# Mutating a minibinder against a Flavobacterium profundi redoxin domain-containing protein

The surface this binder covers, on a redoxin domain-containing protein from Flavobacterium profundi, is made mostly of loops. They display tryptophan, phenylalanine and tyrosine rings, with polar and charged groups alongside. The binder, 77 residues long, lays two helices across them.

Target sequence: MHSKMKNNFILVFLLCNFCWSQNFDEGTGLSKLNVGDTIPEFKFTNLEGHLINSTEYSGKYIYINFFATWCEPCIREMKLIEKDIWEIHKSNSNFIILSFGREDTDDDIKKFINQRKFTFPIFPDKDRTIYNLFAVSFIPRNYIINPEGIIIYSEGGFYKEEFEKMKEKLNLLLSK

Starting binder: MTETEKMIIKQLERKLEMLKAALKKYAALKKERKRRKKKPRSPNGKDDDEFEQEFNDTKKYIKELIRQIQDLIKLLQ

Modelled complex:
Amino acid sequence: MHSKMKNNFILVFLLCNFCWSQNFDEGTGLSKLNVGDTIPEFKFTNLEGHLINSTEYSGKYIYINFFATWCEPCIREMKLIEKDIWEIHKSNSNFIILSFGREDTDDDIKKFINQRKFTFPIFPDKDRTIYNLFAVSFIPRNYIINPEGIIIYSEGGFYKEEFEKMKEKLNLLLSK
Amino acid sequence: MTETEKMIIKQLERKLEMLKAALKKYAALKKERKRRKKKPRSPNGKDDDEFEQEFNDTKKYIKELIRQIQDLIKLLQ
């Protein structure tokens, strides 16, 4: 390995951060965590009552999605997440999706999963405890976290063109 | 006008269009709900339950859009 390879990683990292930082509310106070930030450790409970620590996913690419069960644009986006991301990458041990229903109860999430048949991991965030680490307002919200725990993608709202761009970049990252 | 202000205004315009569409849908759902109350219940109650869910979900979505618009307006102040 020579210095050209090391310099290319630094350049790619800088370009990736700049290219991926397109969230309209970055720096406005509506978004608390942005591209380049390290996510904090957090804990949540699954629908079976098991406590999960976010550090269990250390070393993986993590796709974090915030939605609500009544949110029409969130549901449209989640259909694309299921088809174009999860179905392709669910067998990759270096990748996980964590989807949190902002202010949804356990029962809201159970009903939603039964009705919509999404197969990626979906959890309640009844008290907004997880959501509040990342943002103040707006759903849907999506983040991609690299294996070092750094946010490399952040998007508020659903926009098909931006989803397609994110999908292509994620596929490249996960195919290596 | 700053680039940040231009982006916020563009988002506000998008949210206002979404709100107009949601309000139009809500008005139609209110009219349909009134019609359903005048008729005997469907032999299959599933259709009525799905309608009530869509009605309630639309109302929640409108409340969220209004809150988001208010937040965007605050950013321009």

All structures and binding effects described here come from computer prediction, not from experiments.

At the start, binder helix 1 meets target F24, F138 and Y159. Helix 2 runs from target K111 and Q115, past W70 and R102, to S137, F138, F24 and T28. Each step mutates the template, meaning the best design so far, and is compared with it.

## 1. Q53Y, K60F and Q68W

Together, these helix 2 mutations are expected to hurt binding badly. In the template, Q53 touches target K111 and hydrogen-bonds to Q115, K60 lies against target W70, and Q68 against target F138. With three aromatics in their place, the binder cannot be positioned reliably. Bulky rings may crowd the interface, but no single mutation can be blamed.

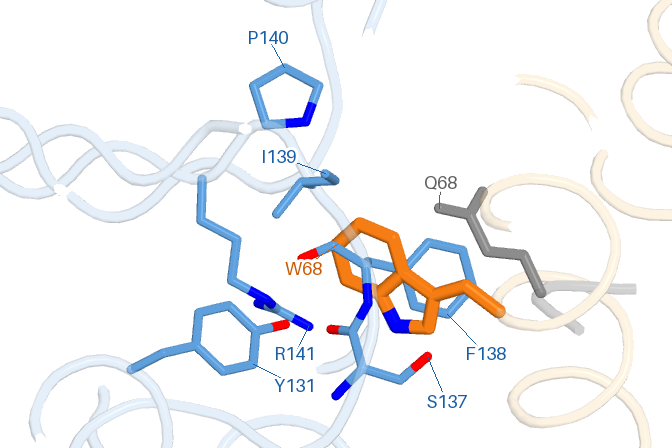
Q68W overlaid on the template's pose near target S137, F138 and I139, with the old side chain gray, the new one orange and target residues blue. In every panel, a dashed line is a polar contact in that particular model; the text goes by what most predictions agree on, which may be fewer bonds.

## 2. Y61K

Y61K is predicted to be very harmful. The helix 2 tyrosine rests on target W70 and P73, and the lysine variant has no dependable binding mode. Tryptophan and proline both pair well with a flat ring, which a thin, charged chain probably cannot replace.

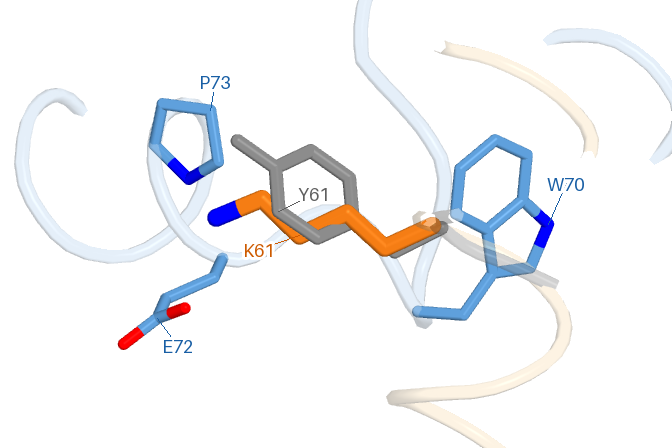
Y61K overlaid on the template's pose, with target W70, E72 and P73.

## 3. K60Y

On its own, K60Y is expected to reduce affinity sharply. Lysine can lay its flexible chain along target W70 while keeping its charge in water. With tyrosine, the model finds no convincing arrangement, so the stiffer, wider side chain may not fit here.

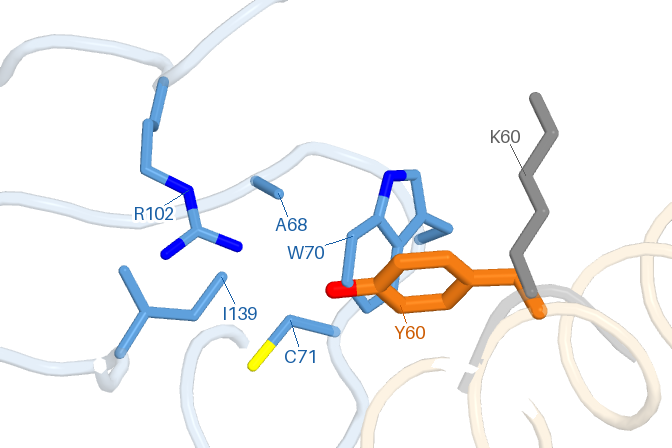
K60Y overlaid on the template's pose, with target W70, R102 and I139 among the residues shown.

## 4. K60V

Valine at the same position is expected to hurt. It still touches target W70, and binder Y61 gains a contact with target E72, so the contacts alone do not explain the loss. Lysine's reach or charge may matter, and valine's branched side chain is also less suited to a helix.

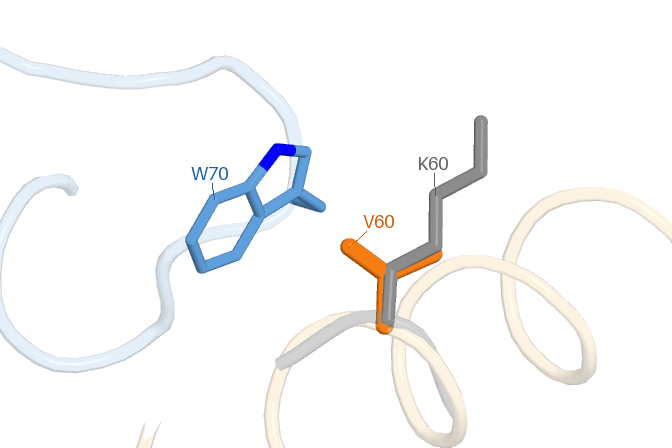
K60V beside target W70, with the old binder overlaid on the new pose.

## 5. L75N

L75N is expected to reduce affinity greatly. The leucine, near the end of helix 2, sits against target T28, whereas the asparagine variant's placement is uncertain. A polar amide likely gives up useful nonpolar contact and may weaken the helix end.

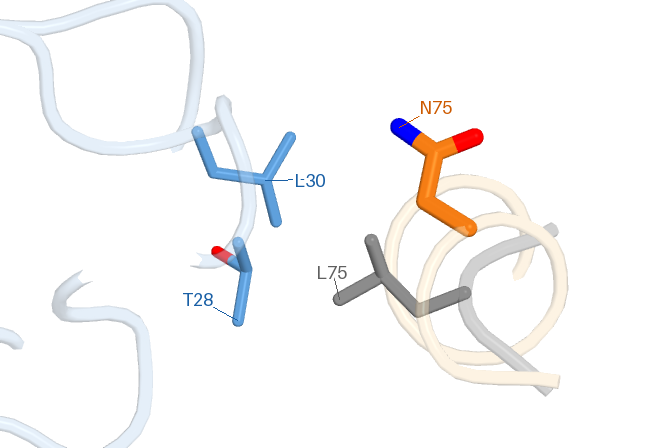
L75N overlaid on the template's pose, next to target T28 and L30.

## 6. K60L, R67L and L72M

This helix 2 combination is predicted to be severely harmful. It removes the positive charge of R67 from beside target R102 and R128, but also replaces K60 on target W70 and L72 on target F24 and F138. No trustworthy complex emerges. Any relief from repulsion may be outweighed by disturbed packing, though the effects cannot be separated.

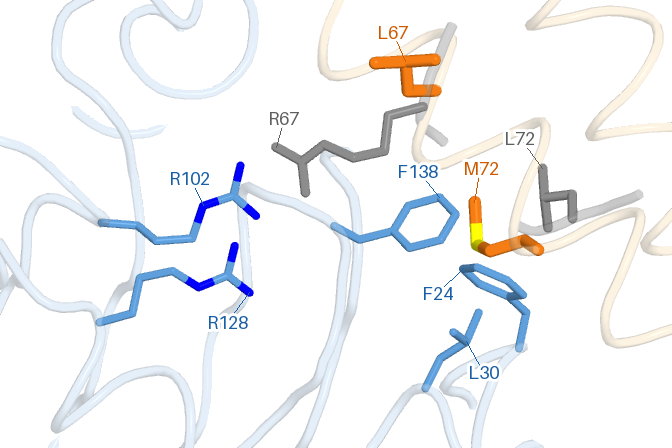
L72M and R67L overlaid on the template's pose, with target F24, L30, R102, R128 and F138.

## 7. K15E

Reversing this helix 1 charge is expected to hurt a great deal. K15 lies against target F138, and with glutamate the model cannot settle on a pose. An aromatic face generally suits a cation better than a carboxylate, although altered charge balance within the binder could also contribute.

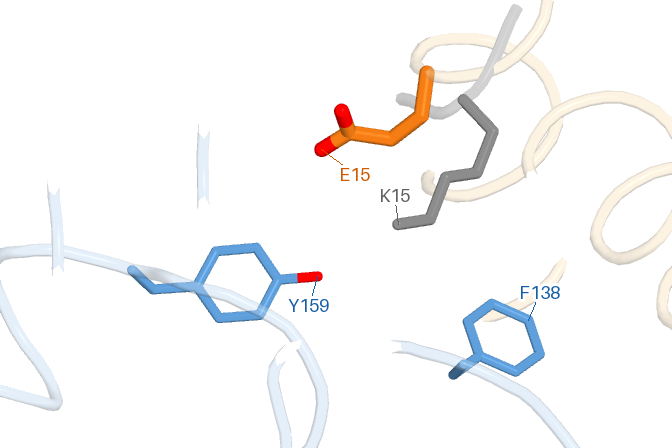
K15E overlaid on the template's pose, near target F138 and Y159.

## 8. Q11F, R14L and K15V

Making these helix 1 positions hydrophobic is expected to reduce affinity steeply. In the template, Q11 touches target F24 and hydrogen-bonds to Y159, R14 leans on target Y159, and K15 on target F138. The variant cannot be placed with confidence. Long polar side chains may suit these rings because they offer both packing and a tip comfortable in water.

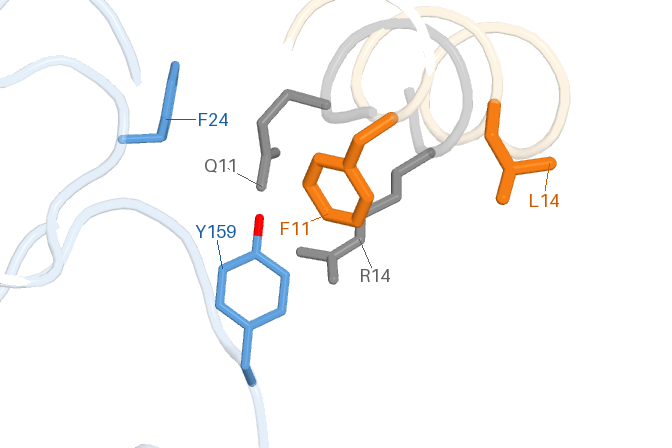
Q11F and R14L overlaid on the template's pose, with target F24 and Y159.

## 9. D57S and K60T

The pair is predicted to be harmful. D57 and K60 sit about a turn apart on helix 2, both against target W70, and the variant's binding mode is unclear. Smaller side chains may leave the tryptophan less covered, but the share due to D57S is unknown.

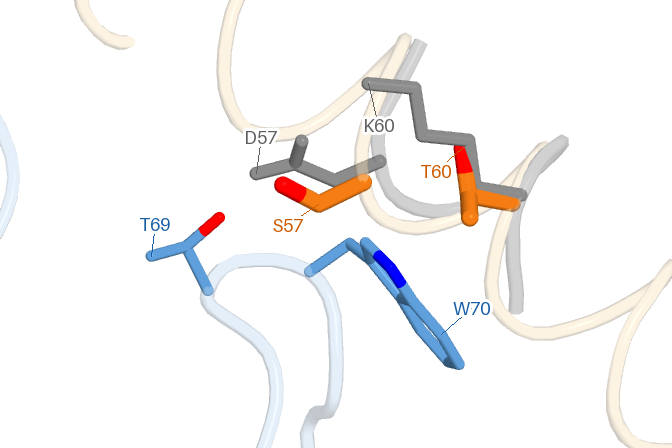
D57S and K60T, with target T69 and W70.

## 10. A21K and R67K

These two mutations are expected to help, and the variant becomes the template. Position 21, on helix 1, has no consistent target contact before or after. On helix 2, R67 is close to the like charges of target R102 and R128, while K67 just grazes target S137.

The binder also shifts: its Y61 reaches target E72, and its Q68 hydrogen-bonds to the backbone of target I139. Reduced repulsion is a plausible cause, though lysine is still positive and neither mutation is tested alone.

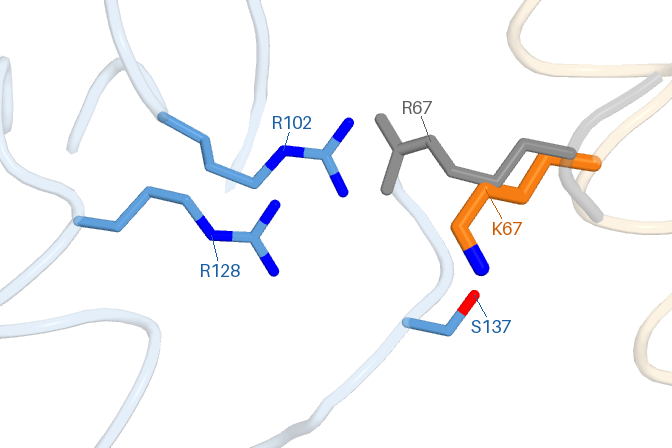
R67K, with target R102, R128 and S137.

## 11. Q68E

Q68E is expected to enhance affinity and is carried forward. Like glutamine, glutamate packs against target F138 and hydrogen-bonds to the I139 backbone, so the contacts show no obvious cause. A carboxylate of nearly the same shape may simply accept that hydrogen bond more strongly.

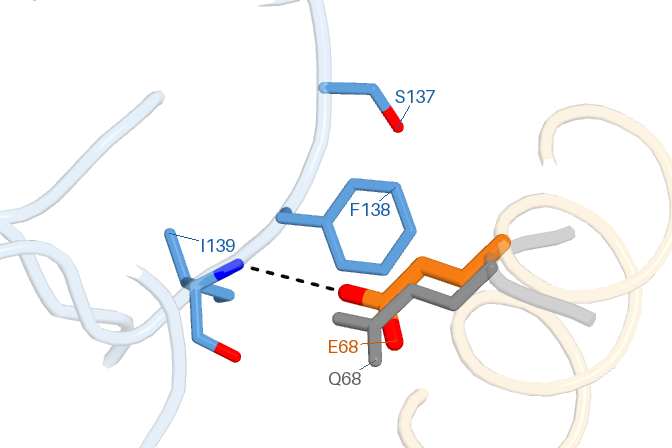
Q68E, with target S137, F138 and I139.

## 12. M7T, K60L and L75A

This trio is predicted to be highly harmful. In the template, M7 on helix 1 touches target F24, K60 covers target W70, and L75 now meets both target T28 and L30. The variant has no reliable pose. The result fits the earlier losses at positions 60 and 75 and says little about M7T itself.

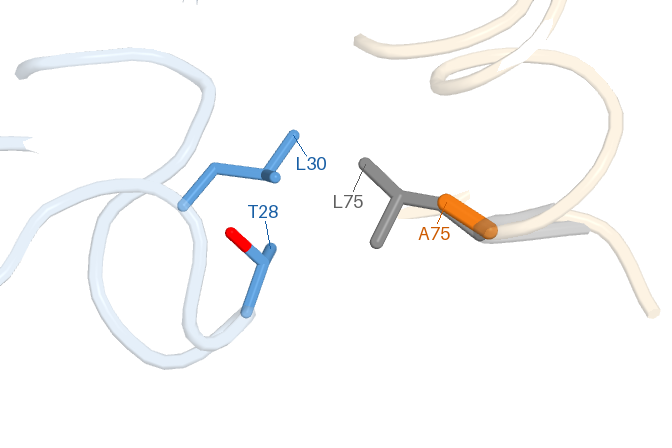
L75A overlaid on the template's pose, beside target T28 and L30.

## 13. D57F, E68W and L72M

A large drop in affinity is expected from these helix 2 mutations. They replace D57 on target W70, E68 on target F138 and I139, and L72 on target F24 and F138, and the complex becomes poorly defined. Tryptophan cannot accept a backbone hydrogen bond as glutamate does, which may be part of the problem.

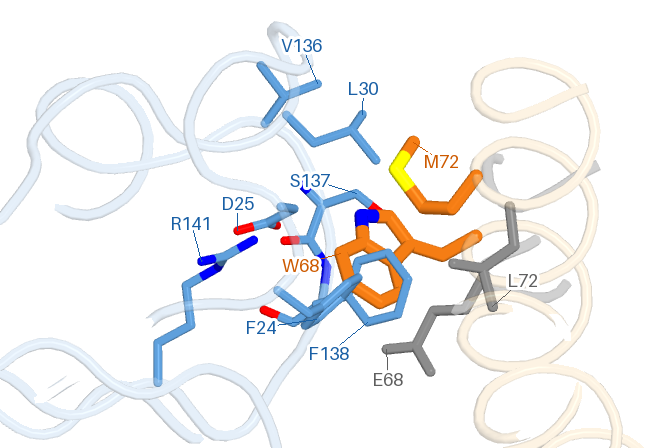
E68W and L72M overlaid on the template's pose, with target F24, S137 and F138 among the residues shown.

## 14. K38A

K38A is predicted to be harmless but no improvement, so the template stays. Neither lysine nor alanine at this helix 1 position makes a lasting target contact, which probably explains the tolerance.

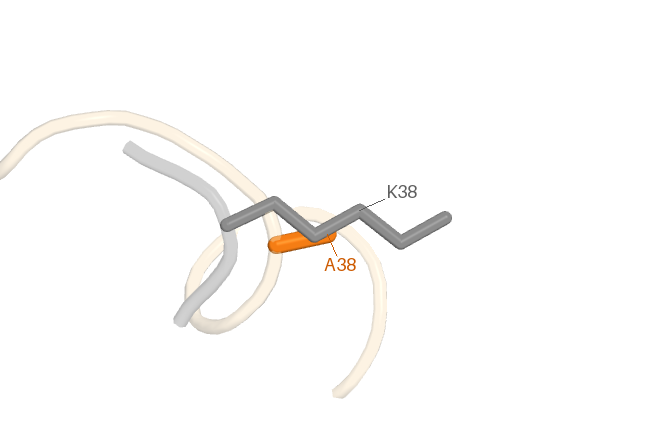
K38A, with no target residue near enough to draw.

## 15. M7A

Expected affinity is essentially unchanged by M7A, and the template keeps methionine. Alanine loses the contact with target F24, suggesting that it contributes little, perhaps because binder Q11 and L72 also meet that ring.

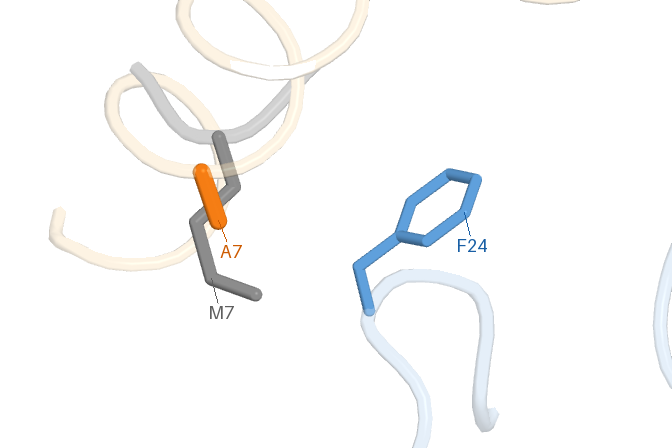
M7A, next to target F24.

## 16. T4Q, K63E and K74D

This set is expected to enhance affinity and is adopted. On helix 1, T4 has no regular target contact, whereas the longer Q4 hydrogen-bonds to the backbone of target F24 and E26. Positions 63 and 74 on helix 2 make no stable contact either way. Elsewhere, binder D71 gains contact with target F138 and binder K15 loses it.

The new hydrogen bonds are an appealing explanation, but the two charge reversals could also help near target R102 and R128. Credit belongs to the set.

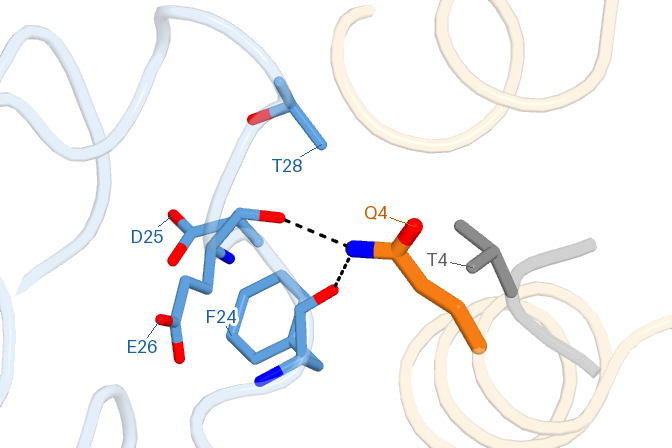
T4Q, with target F24, D25, E26 and T28.

## The resulting binder

The best design carries T4Q, A21K, K63E, R67K, Q68E and K74D. It is predicted to bind far better than the starting binder, with a confidently modelled interface.

Final sequence: MTEQEKMIIKQLERKLEMLKKALKKYAALKKERKRRKKKPRSPNGKDDDEFEQEFNDTKKYIEELIKEIQDLIDLLQ

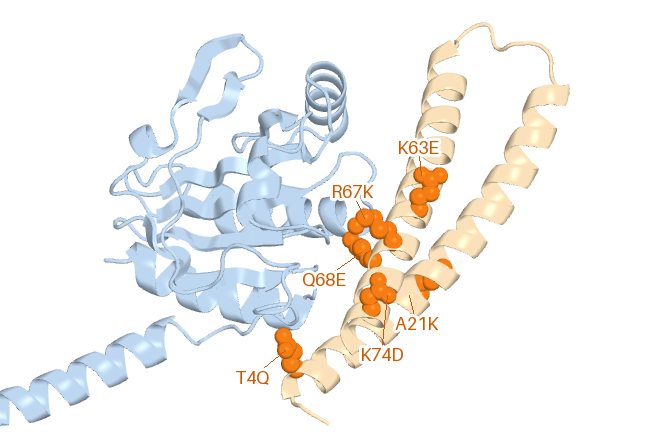
The final complex, with the target pale blue, the binder pale orange and side chains that differ from the start as orange spheres.

## What this target wants

Around target W70, E72 and P73, the predictions favor an aromatic ring at binder position 61 and lysine at 60. These are flanked by D57 on the tryptophan and E64, which forms a salt bridge with target R102. Farther along, they favor a hydrogen-bond acceptor at 68, preferably glutamate, for the target I139 backbone, and leucine at 75 against target T28 and L30. Binder L72 packs on target F24 and F138, though it is never changed alone.

Polar side chains complete the modelled interface: binder Q4 on the target backbone at F24 and E26, Q11 and R14 at target Y159, Q53 at target K111 and Q115, and K67 and D71 at target S137. Their individual contributions are untested. Positions 7 and 38 tolerate alanine.

The predictions argue against replacing K60, putting lysine at 61, glutamate at 15 or asparagine at 75, and swapping groups of polar interface residues for aromatic or other hydrophobic ones. Despite its many rings, this surface appears to favor a mix of nonpolar packing, flexible polar chains and hydrogen bonds to its loop backbones.